# Designing a nanobody against an Evtepia NUDIX hydrolase

The target is a NUDIX hydrolase from Evtepia, possibly one domain of it: MEQVLVVNRAALEARLGPGPFLSQNLETIRQFILDHHTFLPREQAEYDNTVRQIIPYVILRRGRHYFLLRRLKKQTETRLHEKLSLGVGGHINPTEEADDDPIAAGLWRELSEEVTLSQITSLTCVGLINETTGGVSDYHTALVYLLETTGEVTVRETEKMSGSWASPQELSAVFDRLETWSQIVLEEVISPNAV

The starting nanobody, numbered sequentially along its chain, is: QVQLVESGGGLVQPGGSLRLSCVDSRSGRRIYGANWYRQAPGKERELVAALDLGDRTNYADSVKGRFTISRDNAKNTVYLQMRDLKPEDTAVYYCNLFGALIGGIAPWGQGTQVTVSS

Modelled complex:
Amino acid sequence: MEQVLVVNRAALEARLGPGPFLSQNLETIRQFILDHHTFLPREQAEYDNTVRQIIPYVILRRGRHYFLLRRLKKQTETRLHEKLSLGVGGHINPTEEADDDPIAAGLWRELSEEVTLSQITSLTCVGLINETTGGVSDYHTALVYLLETTGEVTVRETEKMSGSWASPQELSAVFDRLETWSQIVLEEVISPNAV
Amino acid sequence: QVQLVESGGGLVQPGGSLRLSCVDSRSGRRIYGANWYRQAPGKERELVAALDLGDRTNYADSVKGRFTISRDNAKNTVYLQMRDLKPEDTAVYYCNLFGALIGGIAPWGQGTQVTVSS
Repeated sequence: MEQVLVVNRAALEARLGPGPFLSQNLETIRQFILDHHTFLPREQAEYDNTVRQIIPYVILRRGRHYFLLRRLKKQTETRLHEKLSLGVGGHINPTEEADDDPIAAGLWRELSEEVTLSQITSLTCVGLINETTGGVSDYHTALVYLLETTGEVTVRETEKMSGSWASPQELSAVFDRLETWSQIVLEEVISPNAV
Repeated sequence: QVQLVESGGGLVQPGGSLRLSCVDSRSGRRIYGANWYRQAPGKERELVAALDLGDRTNYADSVKGRFTISRDNAKNTVYLQMRDLKPEDTAVYYCNLFGALIGGIAPWGQGTQVTVSS
């Protein structure tokens, strides 16, 4: 049974300001997560509104371009097939070894499972998404990271996903096809830094 | 704080071999990828070899077939095996490790000198 990293919802939200995207006090919030997390079975966490599941959400940038993902299989991911994503991420699971940073371990594991990626120059936490508009978003909080690379990025399971580099202008042109977290990232992270 | 230590350099004759090591000082961390760079005097730092997150390797054309990058997660170490060394391989060699990067810019170590001369 899959175990996922969670924090107490009330405690987390007491540290957040208004709005779905937060770019202030990120290290303090990250340290709170590191110090106060627990692991719950995923099935339990998906229906427990007293906790928030912490999801690393990694945006890949090369120069002025961002890696845009498209899911390909309709029967397996019917709703997600019609949406595009800027982020690589997933649930944080416990590790077999004592790990001093489960957020980092989960982040790197998800990256290695989804893409082949080299020549990384930086990795920075740039924000937090705590969107509460109902549905599954009531249970998940994204830790948004920006990963800089000078190398190639390719998807590992090409029958399930495809990826391509897109400029901020190209991303704006497909805004309505972006998943909600990617729409927030485009508006809050990408568009303010476009030059 | 991440500290990378490169070692294994030295003086070698043309045609010789060296194995460079890059150690992450934090034990138990998984290495998800690594790069080796080199910088000759008066030149820019250039990528020599890369080991990506999917265990794929990539090499500069000038070293293909002579250099091999590998890793040993149990020892928290990445290696660059260099064979058939040439005078133009003379440089300071630097590594960085993706598993050591947790925020900010990828760290650089002090490097290890490789000198190939007769």

All structures and binding outcomes here are predictions from computer models of the complex, not measurements.

## Step 1: Gly54→Tyr + Arg56→Tyr + Leu101→His

Q: In the binder's CDR2, Gly54 grazes target Arg156 and Arg56 rests on Thr116. In CDR3, Leu101 packs against target Ser122 and Leu123, and its backbone hydrogen-bonds to Trp108. What happens with three new rings?

A: The variant ranks far lower, so the starting design remains the current lead. No reliable pose emerges. The tyrosines may crowd CDR2, or histidine may be too polar for leucine's place.

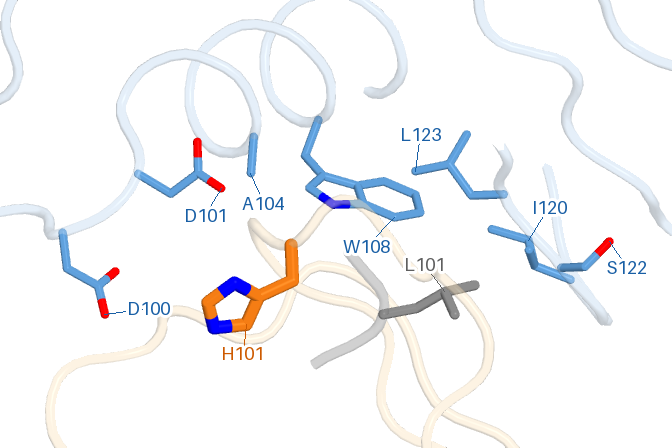
Leu101→His, overlaid on the earlier pose near target Trp108, Ser122 and Leu123, with the old side chain gray, the new one orange and target residues blue. The close-ups each come from a single predicted structure, whose polar contacts are dashed; the description keeps to bonds found in a majority of the models.

## Step 2: Gly103→Phe + Gly104→Tyr

Q: These CDR3 glycines lie along a target strand, Gly103 brushing Leu123 and Gly104 forming a backbone hydrogen bond with it. How do aromatics fare here?

A: Predicted binding is far worse, and the changes are dropped. The model cannot place the binder with confidence. Large rings may keep the two backbones from meeting.

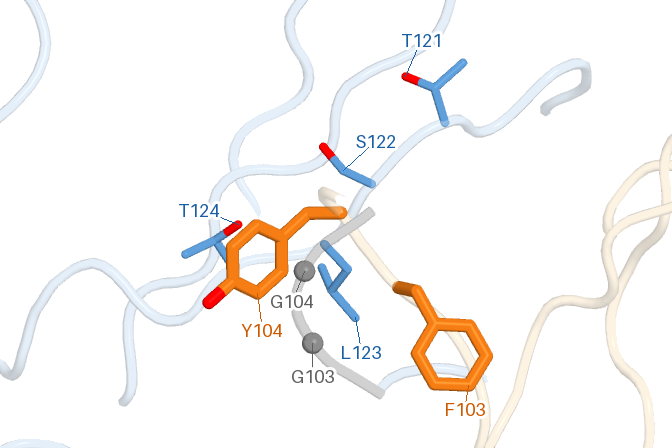
Gly103→Phe + Gly104→Tyr beside target Thr121 through Thr124.

## Step 3: Gly104→Asp

Q: What if binder Gly104 alone, with its backbone bond to target Leu123, becomes an acid?

A: This ranks lower, and the current lead stays. The pose is again uncertain. A charged group may be hard to accommodate so close to the strand.

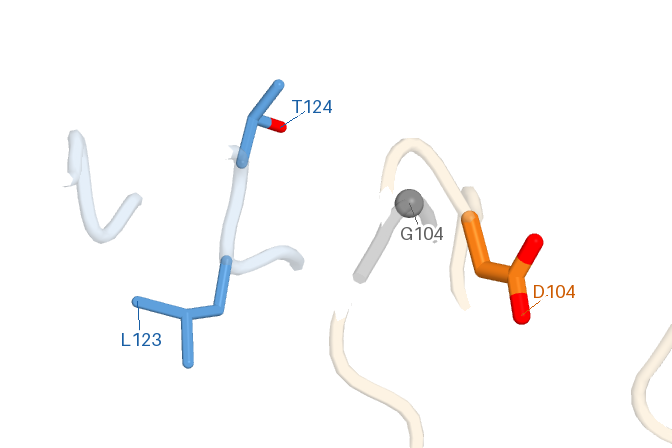
Gly104→Asp near target Leu123 and Thr124.

## Step 4: Gly33→Thr + Ala100→Gly + Leu101→Phe

Q: Binder Gly33 in CDR1 and Ala100 in CDR3 make no lasting contact, while Leu101 touches target Trp108, Ser122 and Leu123. What does changing all three do?

A: The design ranks higher and becomes the current lead. In a shifted pose, Thr33 packs on target Ile120, while Gly100 and Phe101 touch the target only lightly. Binder Arg30 gains a salt bridge to target Glu97, and Phe98 reaches Thr121 and Ser122, although binder Ala106 leaves Thr121. The gain may come from this resettling, with no single change isolated.

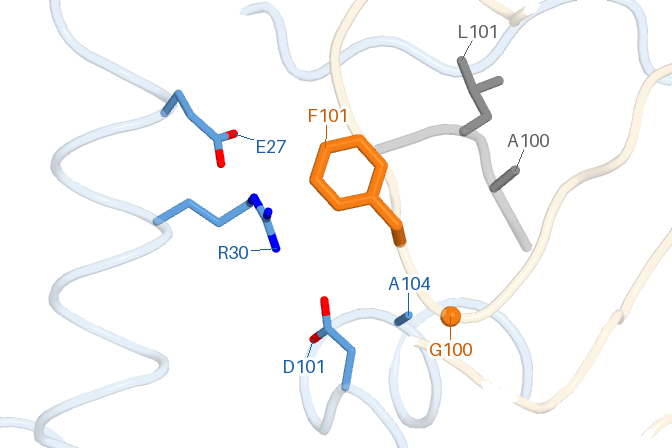
Leu101→Phe + Ala100→Gly near target Asp101 and Ala104, with the old binder overlaid on the new pose.

## Step 5: Arg29→Lys + Tyr32→Met + Ile102→Arg

Q: In CDR1, Arg29 pairs with target Asp99 and Tyr32 lies against Trp108. In CDR3, Ile102 sits among target Ala104, Leu107, Leu123 and Tyr145. How do their replacements compare?

A: They are inferior by the score and are not kept. Lys29 and Met32 retain their partners, but Arg102 only skims target Leu123. Putting a charge at this largely hydrophobic patch is the likeliest cost.

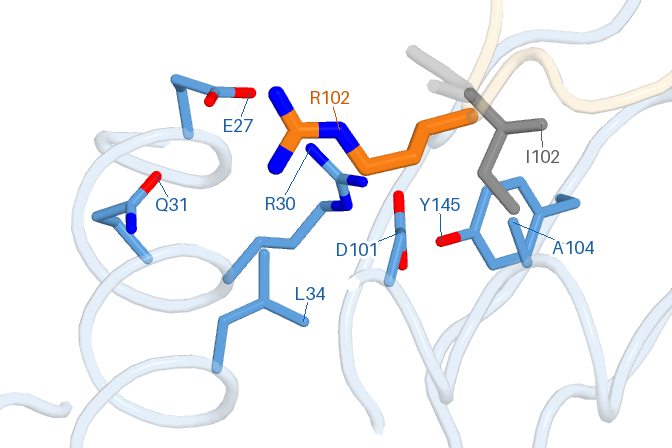
Ile102→Arg with target Asp101, Ala104 and Tyr145 among the residues drawn.

## Step 6: Arg30→Leu + Thr33→Leu

Q: Binder Arg30 forms salt bridges with target Glu97 and Asp100, and Thr33 contacts Ile120. What comes of leucine at both CDR1 positions?

A: The pair is predicted to bind worse and is set aside. Leu30 still touches the acids but cannot pair with their charges. Leu33 adds target Trp108, yet the pose moves and binder Leu53 loses target Leu111 and Leu117. Either loss could matter.

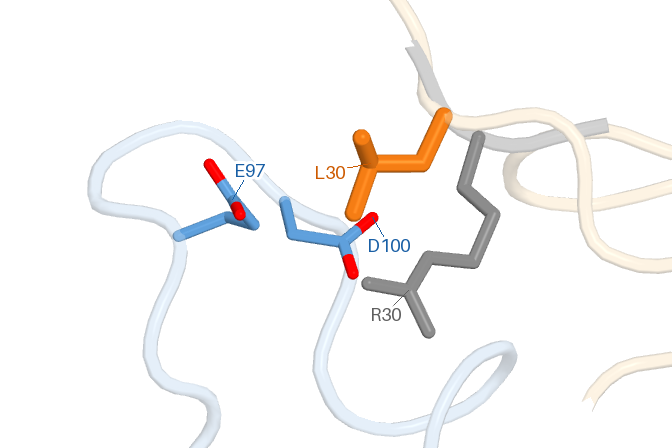
Arg30→Leu beside target Glu97 and Asp100.

## Step 7: Tyr32→Asp + Gly99→Lys

Q: Binder Tyr32 packs on target Trp108, and the backbone of CDR3's Gly99 hydrogen-bonds to it. What is the effect of charging both positions?

A: The variant ranks far lower, leaving the current lead in place. No dependable pose is found. Aspartate offers little surface to the tryptophan and may be repelled by nearby target acids, while lysine may not fit in glycine's space.

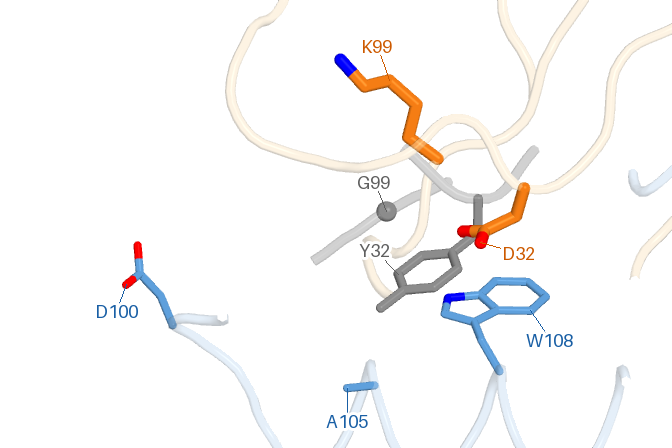
Tyr32→Asp + Gly99→Lys near target Asp100, Ala105 and Trp108.

## Step 8: Tyr32→Arg + Leu53→Ile

Q: Binder Tyr32 and CDR2's Leu53 both touch target Trp108, and Leu53 also meets Leu111 and Leu117. How does this combination rank?

A: It ranks higher and takes over as the current lead. Arg32 stays on Trp108, where a positive charge may suit the ring and neighboring acids. Ile53 keeps leucine's partners, adding target Ser112 and a backbone bond to Leu117. As the pose shifts, binder Asn35 and Tyr37 engage target Gln119 and Gly103 bonds to Leu123, while Gly99 loses its bond to Trp108. Either change could be responsible.

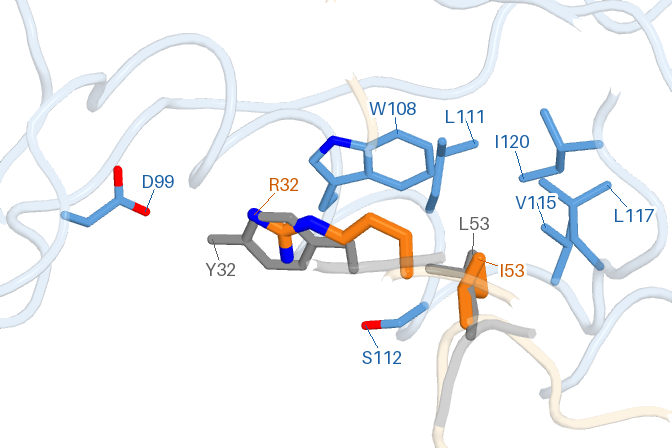
Leu53→Ile + Tyr32→Arg with target Asp99, Trp108, Leu111, Ser112 and Leu117.

## Step 9: Arg56→Asp

Q: Binder Arg56 touches target Thr116 and lies against Arg156, a like charge. What does reversing its charge do?

A: The ranking is about the same, so Arg56 stays. Asp56 does form a salt bridge with target Arg156. The lost packing may offset it, or a bridge exposed to water may be worth little.

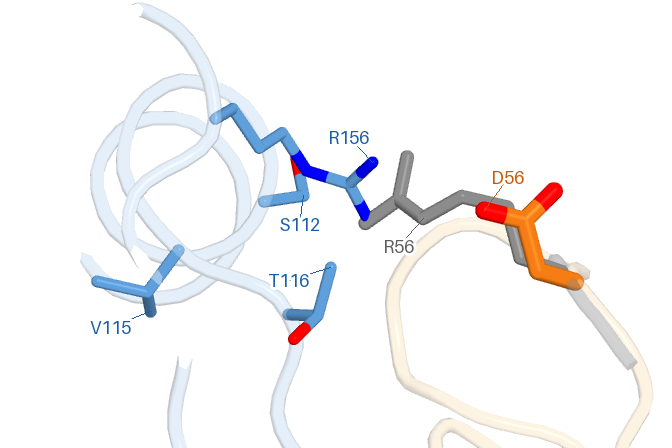
Arg56→Asp near target Thr116 and Arg156.

## Step 10: Arg32→Leu + Asn96→Tyr + Gly104→His

Q: Binder Arg32 rests on target Trp108, CDR3's Asn96 just reaches Ile120, and Gly104 bonds to Leu123's backbone. Where does this trio land?

A: It is far inferior by the score and is discarded. Leu32 holds Trp108, and Tyr96 hydrogen-bonds to Ile120's backbone. However, His104 has no stable contact, and binder Ala106 comes off target Thr121. A loosened hold on the strand is a plausible cause, as is the lost charge at binder position 32.

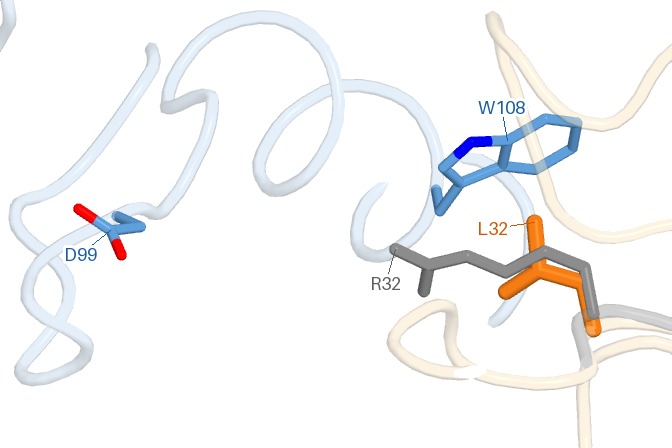
Arg32→Leu near target Asp99 and Trp108.

## Step 11: Ile53→Leu + Ile105→Phe

Q: Binder Ile53 nestles against target Trp108, Leu111, Ser112 and Leu117, while CDR3's Ile105 lightly touches Thr121 and Ser122. What follows from these hydrophobic swaps?

A: The design is predicted to bind worse, so both isoleucines remain. Leu53 makes the same contacts, while Phe105 finds no steady partner. The pose shifts, and binder Asn35 and Tyr37 release target Gln119. The contacts do not reveal which change causes this.

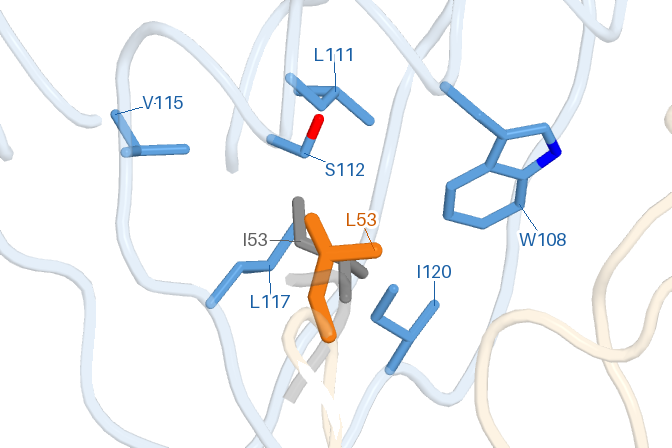
Ile53→Leu among target Trp108, Leu111, Ser112 and Leu117.

## Step 12: Asp52→Glu + Phe98→Lys + Gly104→Pro

Q: In CDR2, Asp52 touches target Ser118. In CDR3, Phe98 spans target Trp108 and Ile120 through Leu123, and Gly104 bonds to Leu123. How does the binder respond?

A: It ranks far lower, and none of the changes is kept. Its placement becomes unreliable. Lysine probably suits the hydrophobic surface poorly, and proline lacks the backbone NH often used in strand pairing.

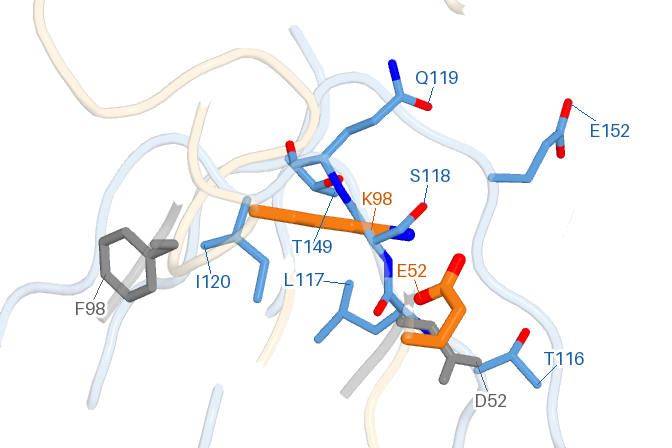
Phe98→Lys + Asp52→Glu, overlaid on the earlier pose near target Thr116 through Ile120.

## Step 13: Phe98→Leu

Q: Binder Phe98 covers target Trp108 and Ile120 through Leu123. What if it alone becomes leucine?

A: Predicted binding is worse, and phenylalanine stays. Leu98 keeps target Trp108 and Ile120 but loses Thr121, Ser122 and Leu123. Hydrophobicity alone seems insufficient without the ring's reach.

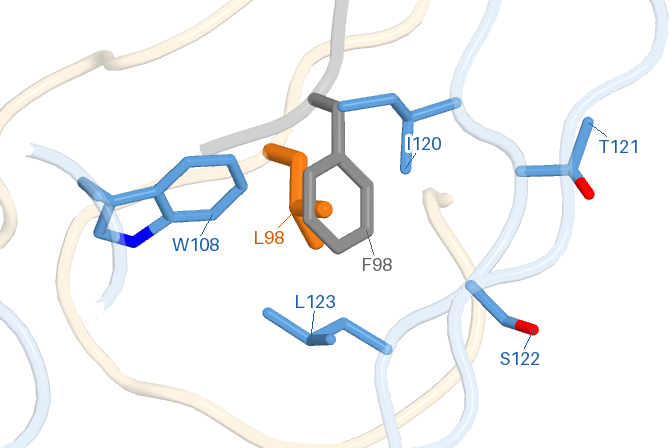
Phe98→Leu with target Trp108 and Ile120 through Leu123.

## Step 14: Gly104→Ala

Q: Binder Gly104 makes its backbone bond to target Leu123. What does adding a methyl group do?

A: The design is superior by the score and becomes the current lead. The binder's Ala104 packs on target Ser122, and Phe101 gains contact with the target's Ala104 and Leu107, though binder Ala106 leaves Thr121. A methyl may be small enough to fit while steadying the loop, unlike the larger residues tried here.

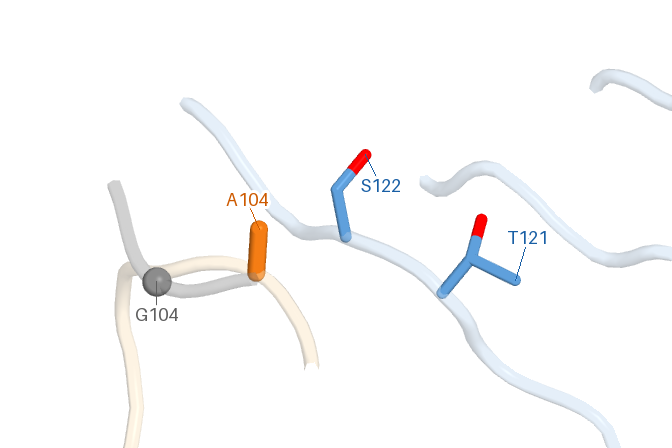
Gly104→Ala beside target Thr121 and Ser122.

## Step 15: Gly54→Asp + Phe98→His + Phe101→Val

Q: Binder Gly54 grazes target Ser112, and Phe98 stretches from Trp108 to the strand. Phe101 now lies among target Ile103, Ala104, Leu107, Leu123 and Tyr145. What do these changes bring?

A: The variant ranks far lower and is dropped. In a shifted pose, Asp54 forms a salt bridge with target Arg156, but His98 loses Ser122 and Leu123, and Val101 makes no lasting contact. The lost aromatic packing probably outweighs the new bridge.

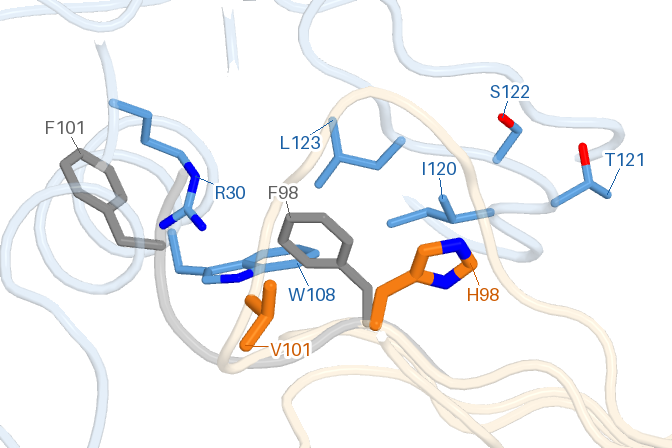
Phe98→His + Phe101→Val near target Trp108 and Ile120 through Leu123, with the old binder overlaid on the new pose.

## The final design

The best design comes from step 14 and carries Tyr32→Arg + Gly33→Thr + Leu53→Ile + Ala100→Gly + Leu101→Phe + Gly104→Ala. It ranks far higher than the start, and its interface is modeled with confidence.

Its sequence is: QVQLVESGGGLVQPGGSLRLSCVDSRSGRRIRTANWYRQAPGKERELVAALDIGDRTNYADSVKGRFTISRDNAKNTVYLQMRDLKPEDTAVYYCNLFGGFIGAIAPWGQGTQVTVSS

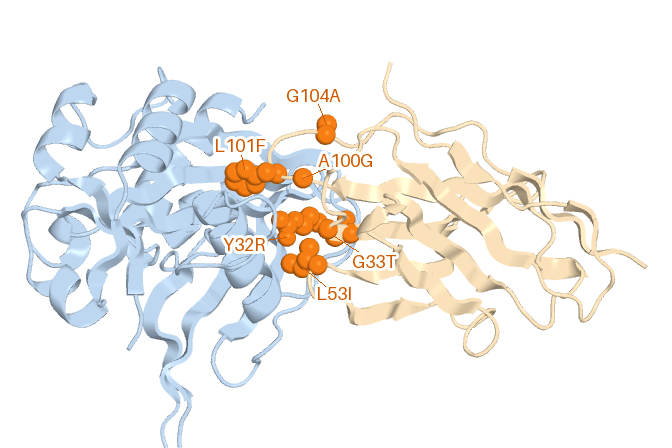
The final complex, with the target pale blue, the binder pale orange and side chains that differ from the start as orange spheres.

## What this target wants

The predictions favor hydrophobic cover between the target's Trp108 helix and its Thr121–Thr124 strand. Binder Phe98 spans the two, with the clearest support from a single change. Phe101 and Ile102 pack around target Leu123 and Tyr145, and Ile53 lies between Trp108 and Leu117.

Along the strand, the models prefer small residues at binder positions 103 and 104, with alanine the best tried at 104. Binder Gly103 and Ile105 make backbone bonds to target Leu123 and Thr121. Around this core, binder Arg30 and Arg32 pair with target Glu97, while Thr33, Asn35 and Tyr37 hold the Ser118–Ile120 loop.

The predictions disfavor bulk, negative charge or proline at binder position 104, and smaller or charged residues in the hydrophobic core, though many of these were tried only in combination. Salt bridges to target Arg156 come with no predicted gain.